# Reshaping a minibinder for PhnG, change by change

The target is PhnG, a subunit of alpha-D-ribose 1-methylphosphonate 5-triphosphate synthase from Hyphomicrobiales.

Target sequence: MSDTTPPPRAIEPRESAFNPDRLDRRSWISTLALAPLTDLDALWDGLADKPSFLWLKAPQRGAAMVRARAGGTGQKFNLGEMTITRCVVQLSTGEAGVAYVAGRSCRHAALAAVFDALLQREDEMDGPIRRGVERLAREIAKRRRRVANEVAASKVDFAMLVQEAGR

Starting minibinder, 69 residues: SIEEEIKYYEKKFKKMNKDEVFEFAFEFLQKIKGDKKKFKYYAYVFDKAADKVFGNDDTFKLLINGMRQ

Co-folded model of the target and the binder:
């Protein structure tokens, strides 16, 4: 009789690991900024109908100052500048998309902003753009495990970059 | 003629990558966006020239969708 014990469970797997994936918006904005531009081109080329949109803020390059602390506890000092390109669009259906992309590519920033806006539409909850971006997010996560990481990118949060431009 | 201008920009764009073409066209079209006839003319010329160089590349459709409004 004893049940002896409650089934713990196993340890396994909480596995479920896989479920992802429902990226939230902060995550897909980061994914779009970090994905290779050729992958964004492929997603764009695969759209049956390209959306209409307006530039609320046309692609524009700016500079951000990268700062760090000596020894983790020291004073901050300037490491150098990084070019950031930013863009804001609004779809004709009303959604606004934003992008802040390291580097100079206005096209990357434009695609990322348009995809951010598209991902906000209800018909993309299970749509092909969402699935494509979720796949890119998984690829970036694997790369992050190999590389020292996105420390610079995550430390250079979009809000910090905008603020550094001095407005 | 418009065909001659399309050919001219086709030759120019063949020497450029997609990012360079996007930036060139964006800067050009920004300068003339207050002149609607010129804007429409060059948006069309660049769209056709880019199609010839990159195939059905949607670079100018991305740009033009954002600027026609």

The target site combines helices, strands and loops. It offers hydrophobic side chains, including W44, F53, W55 and L111, alongside acidic D41 and D45 and basic K50, R61 and R107. From here on, target residues are labelled as such, and all others belong to the binder.

All structures and outcomes here are computed predictions, and real binding may differ.

## 1. V21->A/F26->L

Q: The starting design has no reliable placement on the target. What happens when two hydrophobic residues in its second helix shrink?

A: The variant scores above the start, and both changes are kept. The binder now docks with L26 against target P59, while A21 makes no consistent contact. Leucine may fit the surface better, or alanine may adjust the binder's own packing.

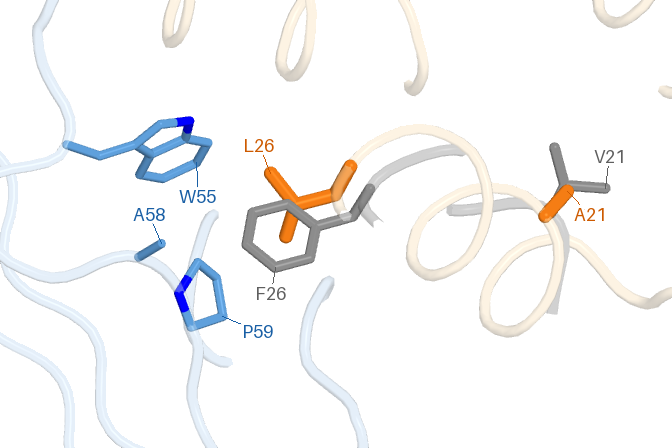
F26->L and V21->A, old side chains in gray and new in orange, with target W55, A58 and P59 in blue. In every panel, a dashed line is a polar contact in that particular model; the text counts only contacts that most of the models share.

## 2. K18->E/D58->Y

Q: K18 in helix 2 rests on target R107. Loop residue D58 forms a salt bridge with target K50 but lies near acidic target D45. How does reversing one charge and removing the other fare?

A: It comes out behind in the prediction. No dependable pose remains, so the contacts cannot show which change is responsible.

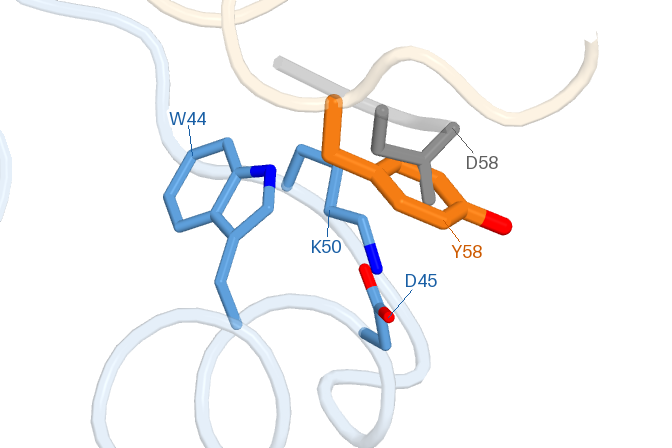
D58->Y with target W44, D45 and K50.

## 3. K18->E/Y41->F/T59->S

Q: K18 and helix 4's T59 both touch target R107, with T59 hydrogen bonding to it. Y41 in helix 3 has no regular partner. What if the charge reversal accompanies two small trims?

A: The calculation disfavors the trio and cannot place the binder reliably. Disturbing two neighbors of target R107 is a possible cause.

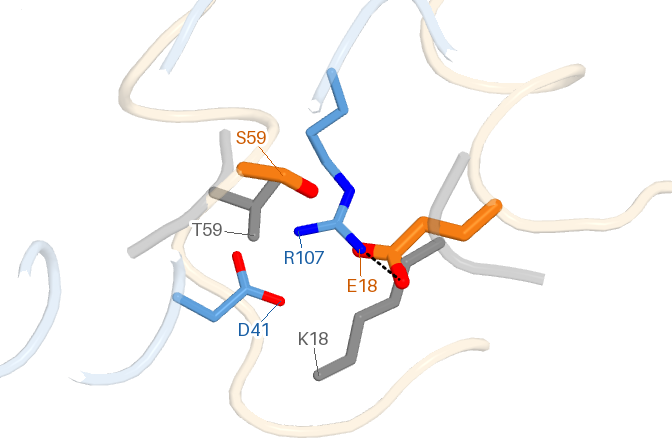
T59->S and K18->E with target D41 and R107.

## 4. E23->Y/Q30->A/D58->E

Q: In helix 2, E23 pairs with target R61 and touches target C106, while Q30 grazes target A58. D58 pairs with target K50. What comes of replacing all three?

A: The modelled interface deteriorates, and the docking becomes uncertain. Tyrosine cannot reproduce the salt bridge of E23, which may contribute.

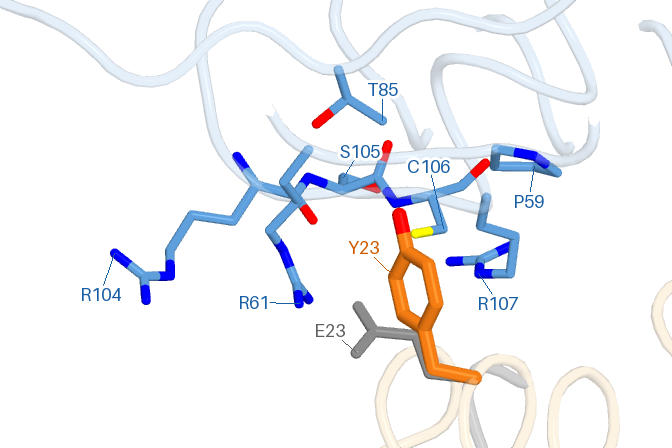
E23->Y, overlaid on the earlier pose, with target residues including P59, R61 and C106.

## 5. K18->E/T59->S

Q: How do these two changes, both at residues touching target R107, perform with Y41 left alone?

A: They score below the best design so far, again without a clear pose. The setback therefore does not require Y41->F, though either remaining change could cause it.

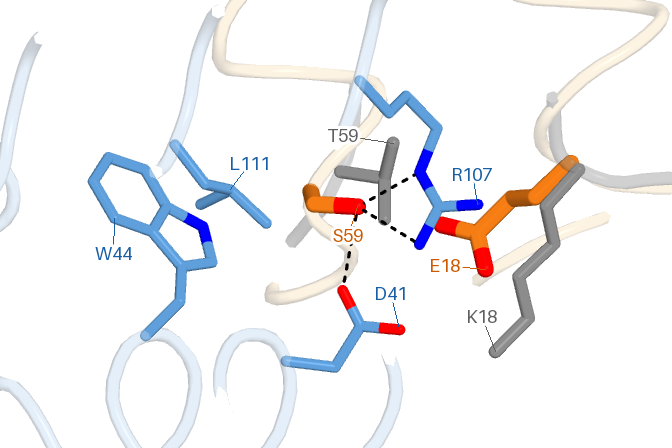
T59->S and K18->E with target D41, W44, R107 and L111.

## 6. T59->W/G66->Y

Q: T59 hydrogen bonds to target R107, and G66 skims the target strand at F53, L54 and W55. What do two large rings do in helix 4?

A: They are predicted to diminish binding, and the binder's position is unresolved. The helix may lie too close to the target for this much bulk.

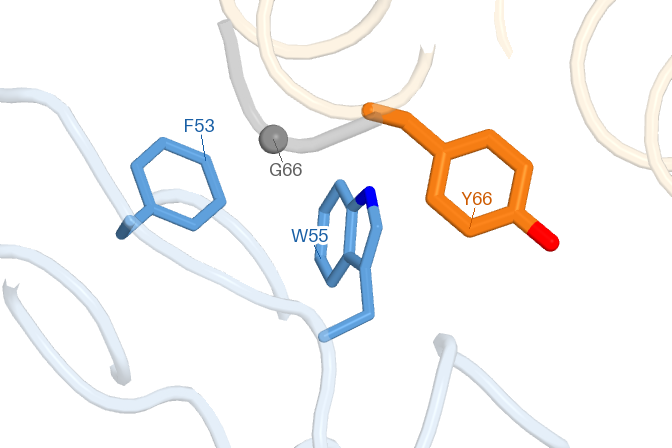
G66->Y with target F53 and W55.

## 7. E5->T/L63->A/M67->Y

Q: E5 in helix 1 has no lasting target contact. L63 in helix 4 and M67 just beyond it only brush target W55. What follows when all three change?

A: The modelled interface improves, and the changes carry forward. Y67 packs against target W55, as does the unchanged F22. A63 still brushes that tryptophan, and T5 has no steady partner. Aromatic packing is a plausible source of the gain, though no change is tested alone.

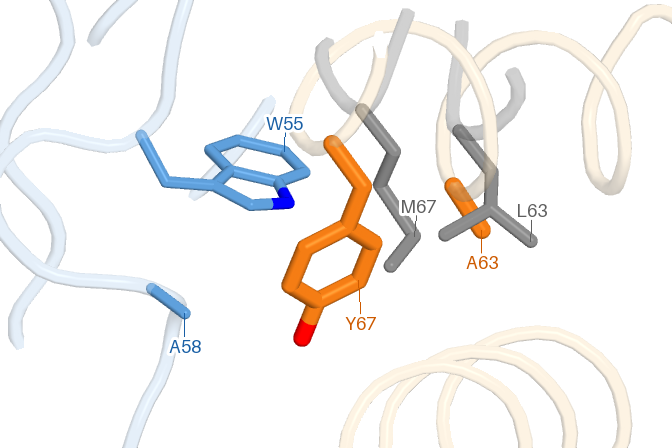
M67->Y and L63->A with target W55 and A58.

## 8. L62->N

Q: L62 in helix 4 sits against target W44, F53 and L111. How does a polar side chain of similar size compare?

A: It scores far below leucine, leaving no trustworthy pose. Asparagine's amide would give up hydrogen bonds with water to enter this greasy patch, so the position probably depends on hydrophobic packing.

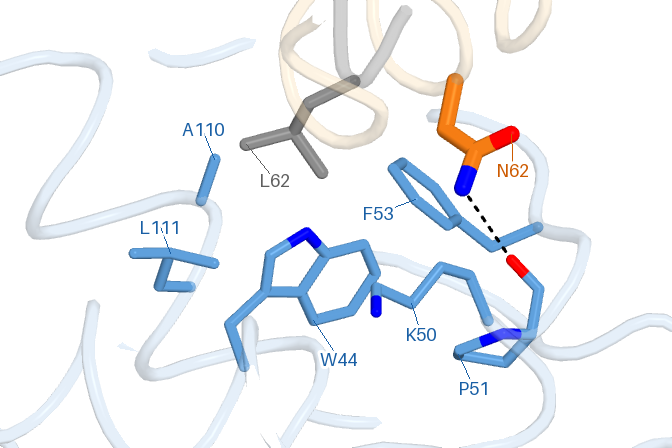
L62->N with target residues including W44, F53 and L111.

## 9. F22->W/E23->K/N65->Q

Q: F22 in helix 2 contacts target W55, P59, C106, R107 and A110, and E23 pairs with target R61. N65 in helix 4 hydrogen bonds to the target backbone at P51 and F53. What if each grows longer?

A: The variant is strongly disfavored by the calculation and has no settled placement. Lysine probably repels target R61, and the other replacements may fit poorly too.

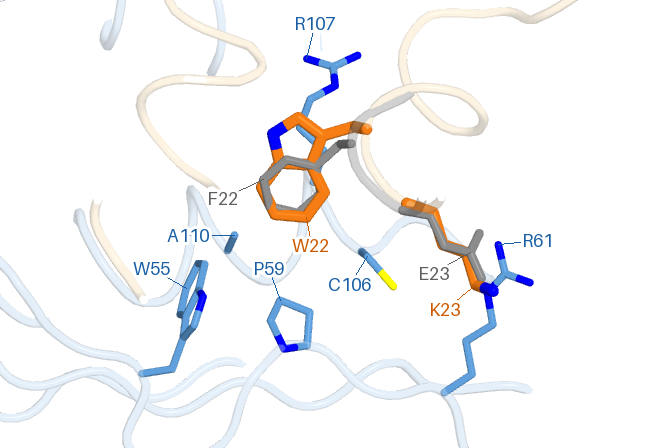
F22->W and E23->K with target residues including W55, R61 and R107.

## 10. D58->S

Q: D58 still has an attractive partner in target K50 and a repulsive neighbor in target D45. What does a small, neutral residue do here?

A: It is predicted to boost binding greatly, and it is kept. S58 only grazes target W44, but T59 gains a hydrogen bond and packing with target D41, and L62 reaches target A110. F22 loses its contact with target W55.

Removing the repulsion without adding bulk may let helix 4 seat better, outweighing the lost salt bridge. The tyrosine tried earlier is much larger, and glutamate keeps the charge, though both come with other changes.

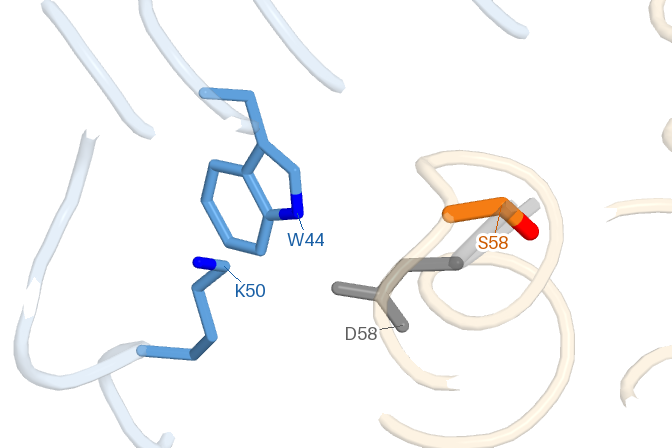
D58->S with target W44 and K50.

## 11. A50->G/D57->P/T59->S

Q: A50 in helix 3 has no stable contact, and loop residue D57 lightly touches target W44, D45 and K50. T59 hydrogen bonds to target D41 and R107 and leans on target W44 and L111. How does changing them play out?

A: The variant falls behind in the prediction. Neither G50 nor P57 holds a contact, and S59 has only a backbone hydrogen bond to target R107. D19 trades its salt bridge with that arginine for a hydrogen bond to its backbone and packing on target S105, while F22 regains target W55. Proline may reshape the loop, and glycine may loosen helix 3.

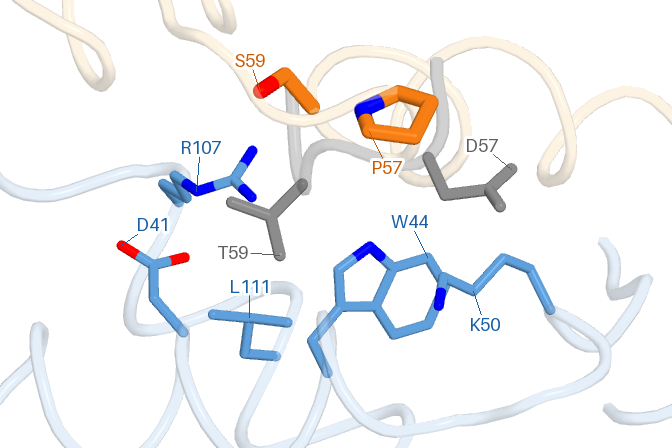
T59->S and D57->P with target D41, W44, K50, R107 and L111.

## 12. K18->E/Q69->N

Q: K18 lies against target R107 despite their shared positive charge, and terminal Q69 has no regular partner. What if the first turns acidic and the second shortens?

A: The pair scores far below the best design so far. E18 still touches target R107, and N69 remains unengaged, so the contacts do not explain the drop. One possibility is that E18 repels nearby target D41.

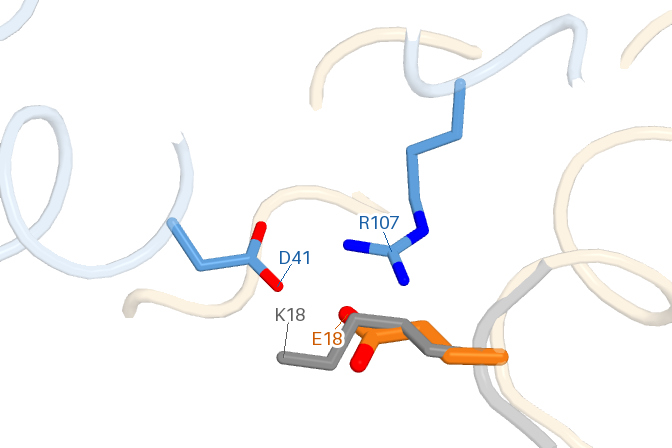
K18->E with target D41 and R107.

## 13. F22->H/E23->A

Q: F22 now rests on target C106 and R107, and E23 bridges to target R61. What is the effect of a more polar ring beside an alanine?

A: The modelled interface deteriorates sharply, and no convincing pose emerges. Giving up a hydrophobic ring and a salt bridge together probably weakens the hold of helix 2.

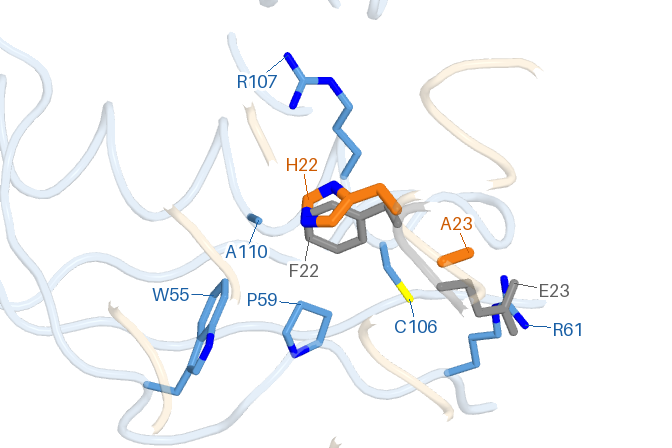
F22->H and E23->A with target residues including R61, C106 and R107.

## 14. K18->E/T59->D

Q: K18 touches target R107, and T59 hydrogen bonds to both target R107 and D41. What happens if both positions become acidic?

A: The calculation heavily disfavors this, leaving the docking in doubt. Acids might suit the arginine alone, but here they probably also repel target D41.

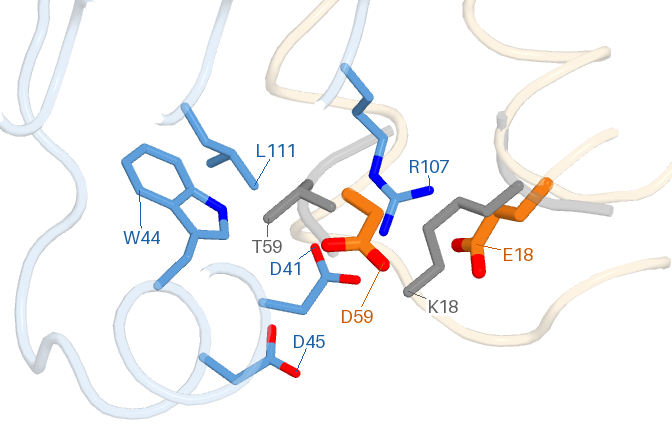
T59->D and K18->E with target residues including D41, D45 and R107.

## 15. F22->Y/T59->F/F60->M

Q: F22 lies on target C106 and R107, T59 links target D41 and R107, and F60 in helix 4 just reaches that arginine. How does redistributing the aromatic rings fare?

A: It comes out far behind in the prediction. Y22 keeps the same partners, while M60 has no steady one. F59 touches target R107 but lacks threonine's hydrogen bonds and its packing on target D41, W44 and L111, a likely part of the cost.

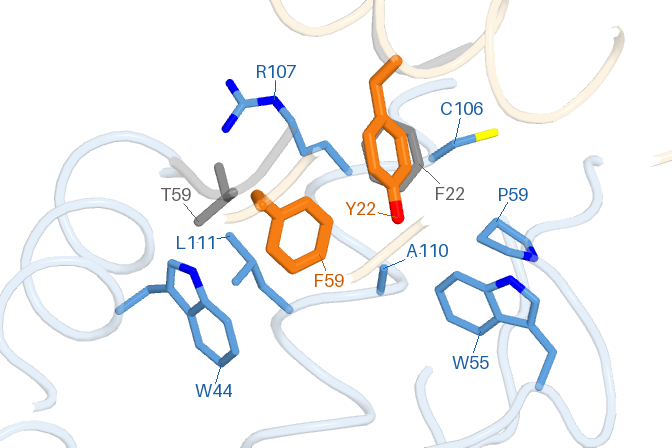
F22->Y and T59->F with target residues including W44, C106, R107 and L111.

## 16. T59->F/A63->Q/N65->F

Q: Along helix 4, T59 bonds to target D41 and R107, A63 brushes target W55, and N65 rests on target F53. What if all three are enlarged?

A: Binding is predicted to diminish greatly, and the binder shifts. F59 and Q63 hold no contacts, and F65 moves to target W55. Some contacts appear, such as F60 with target W44, but L62 leaves target W44 and F53, and L26 leaves target W55. The added bulk seems to unseat the helix.

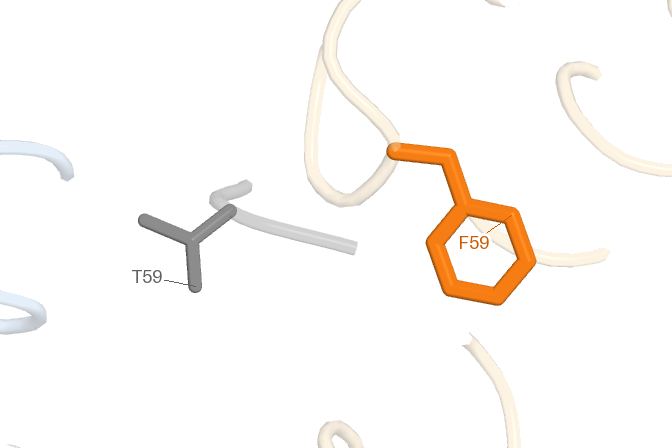
T59->F, with the old binder overlaid on the new pose and no target residue near enough to draw.

## 17. T59->S/Y67->F

Q: T59 hydrogen bonds to target D41 and R107, and Y67 lies against target W55. What comes of removing a methyl from one and a hydroxyl from the other?

A: This variant comes out ahead in the prediction, and both changes stay. S59 keeps both hydrogen bonds, F67 still meets target W55, and K18 gains a salt bridge with target D41. Either change could be responsible. Serine evidently can serve here, which suggests its earlier setbacks reflect the accompanying changes or a different background.

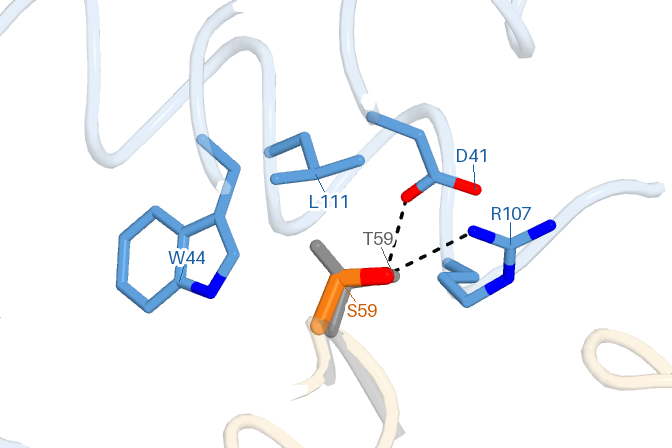
T59->S with target D41, W44, R107 and L111.

## 18. S59->Y/L62->E/G66->I

Q: S59 bonds to target D41 and R107, L62 nestles among target W44, F53, A110 and L111, and G66 shares a backbone hydrogen bond with target W55. How does helix 4 respond to extra bulk and a charge?

A: The variant scores far below the best design so far and cannot be placed with confidence. Burying glutamate in the hydrophobic patch is probably costly, and the larger residues at 59 and 66 may crowd the target.

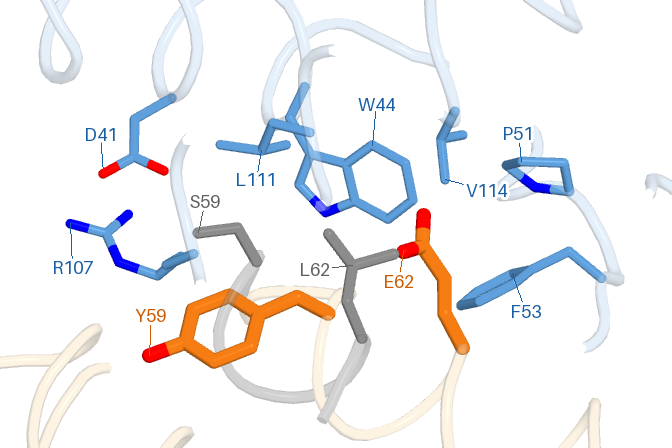
S59->Y and L62->E, overlaid on the earlier pose, with target residues including D41, W44, F53 and L111.

## What this target wants from a binder

Variant 17 is the best design overall, with a confidently predicted interface that scores far above the start. It carries E5->T/V21->A/F26->L/D58->S/T59->S/L63->A/M67->F.

Final sequence: SIEETIKYYEKKFKKMNKDEAFEFALEFLQKIKGDKKKFKYYAYVFDKAADKVFGNDSSFKLAINGFRQ

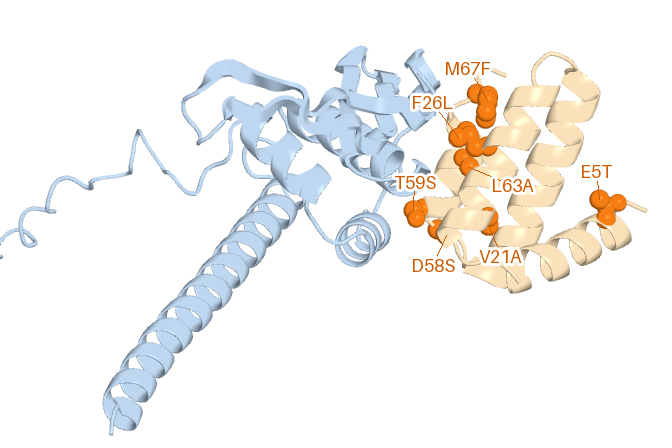
The final complex, with the target in pale blue, the binder in pale orange and side chains that differ from the start as orange spheres.

The predictions favor an interface built on helices 2 and 4. Its hydrophobic anchor is L62, against target W44, F53, A110 and L111. F22 covers target C106, R107 and A110, while L26 and an aromatic ring at 67 meet target W55. Glycine at 66 bonds to that tryptophan's backbone. From the loops, D57 contacts target W44 and K50, and R68 rests on target L54.

Among the polar positions, the calculation prefers a small hydroxyl side chain at 59 to link target D41 and R107, and a small, neutral residue at 58. The favored design also has salt bridges from K18 to target D41, D19 to target R107 and E23 to target R61.

The clearest things to avoid, each shown by a single change, are polar asparagine at 62 and aspartate at 58. Variants with an acid at 18, bulk at 59 or 66, or replacements for F22 or E23 are also consistently disfavored, although those changes always come in combination.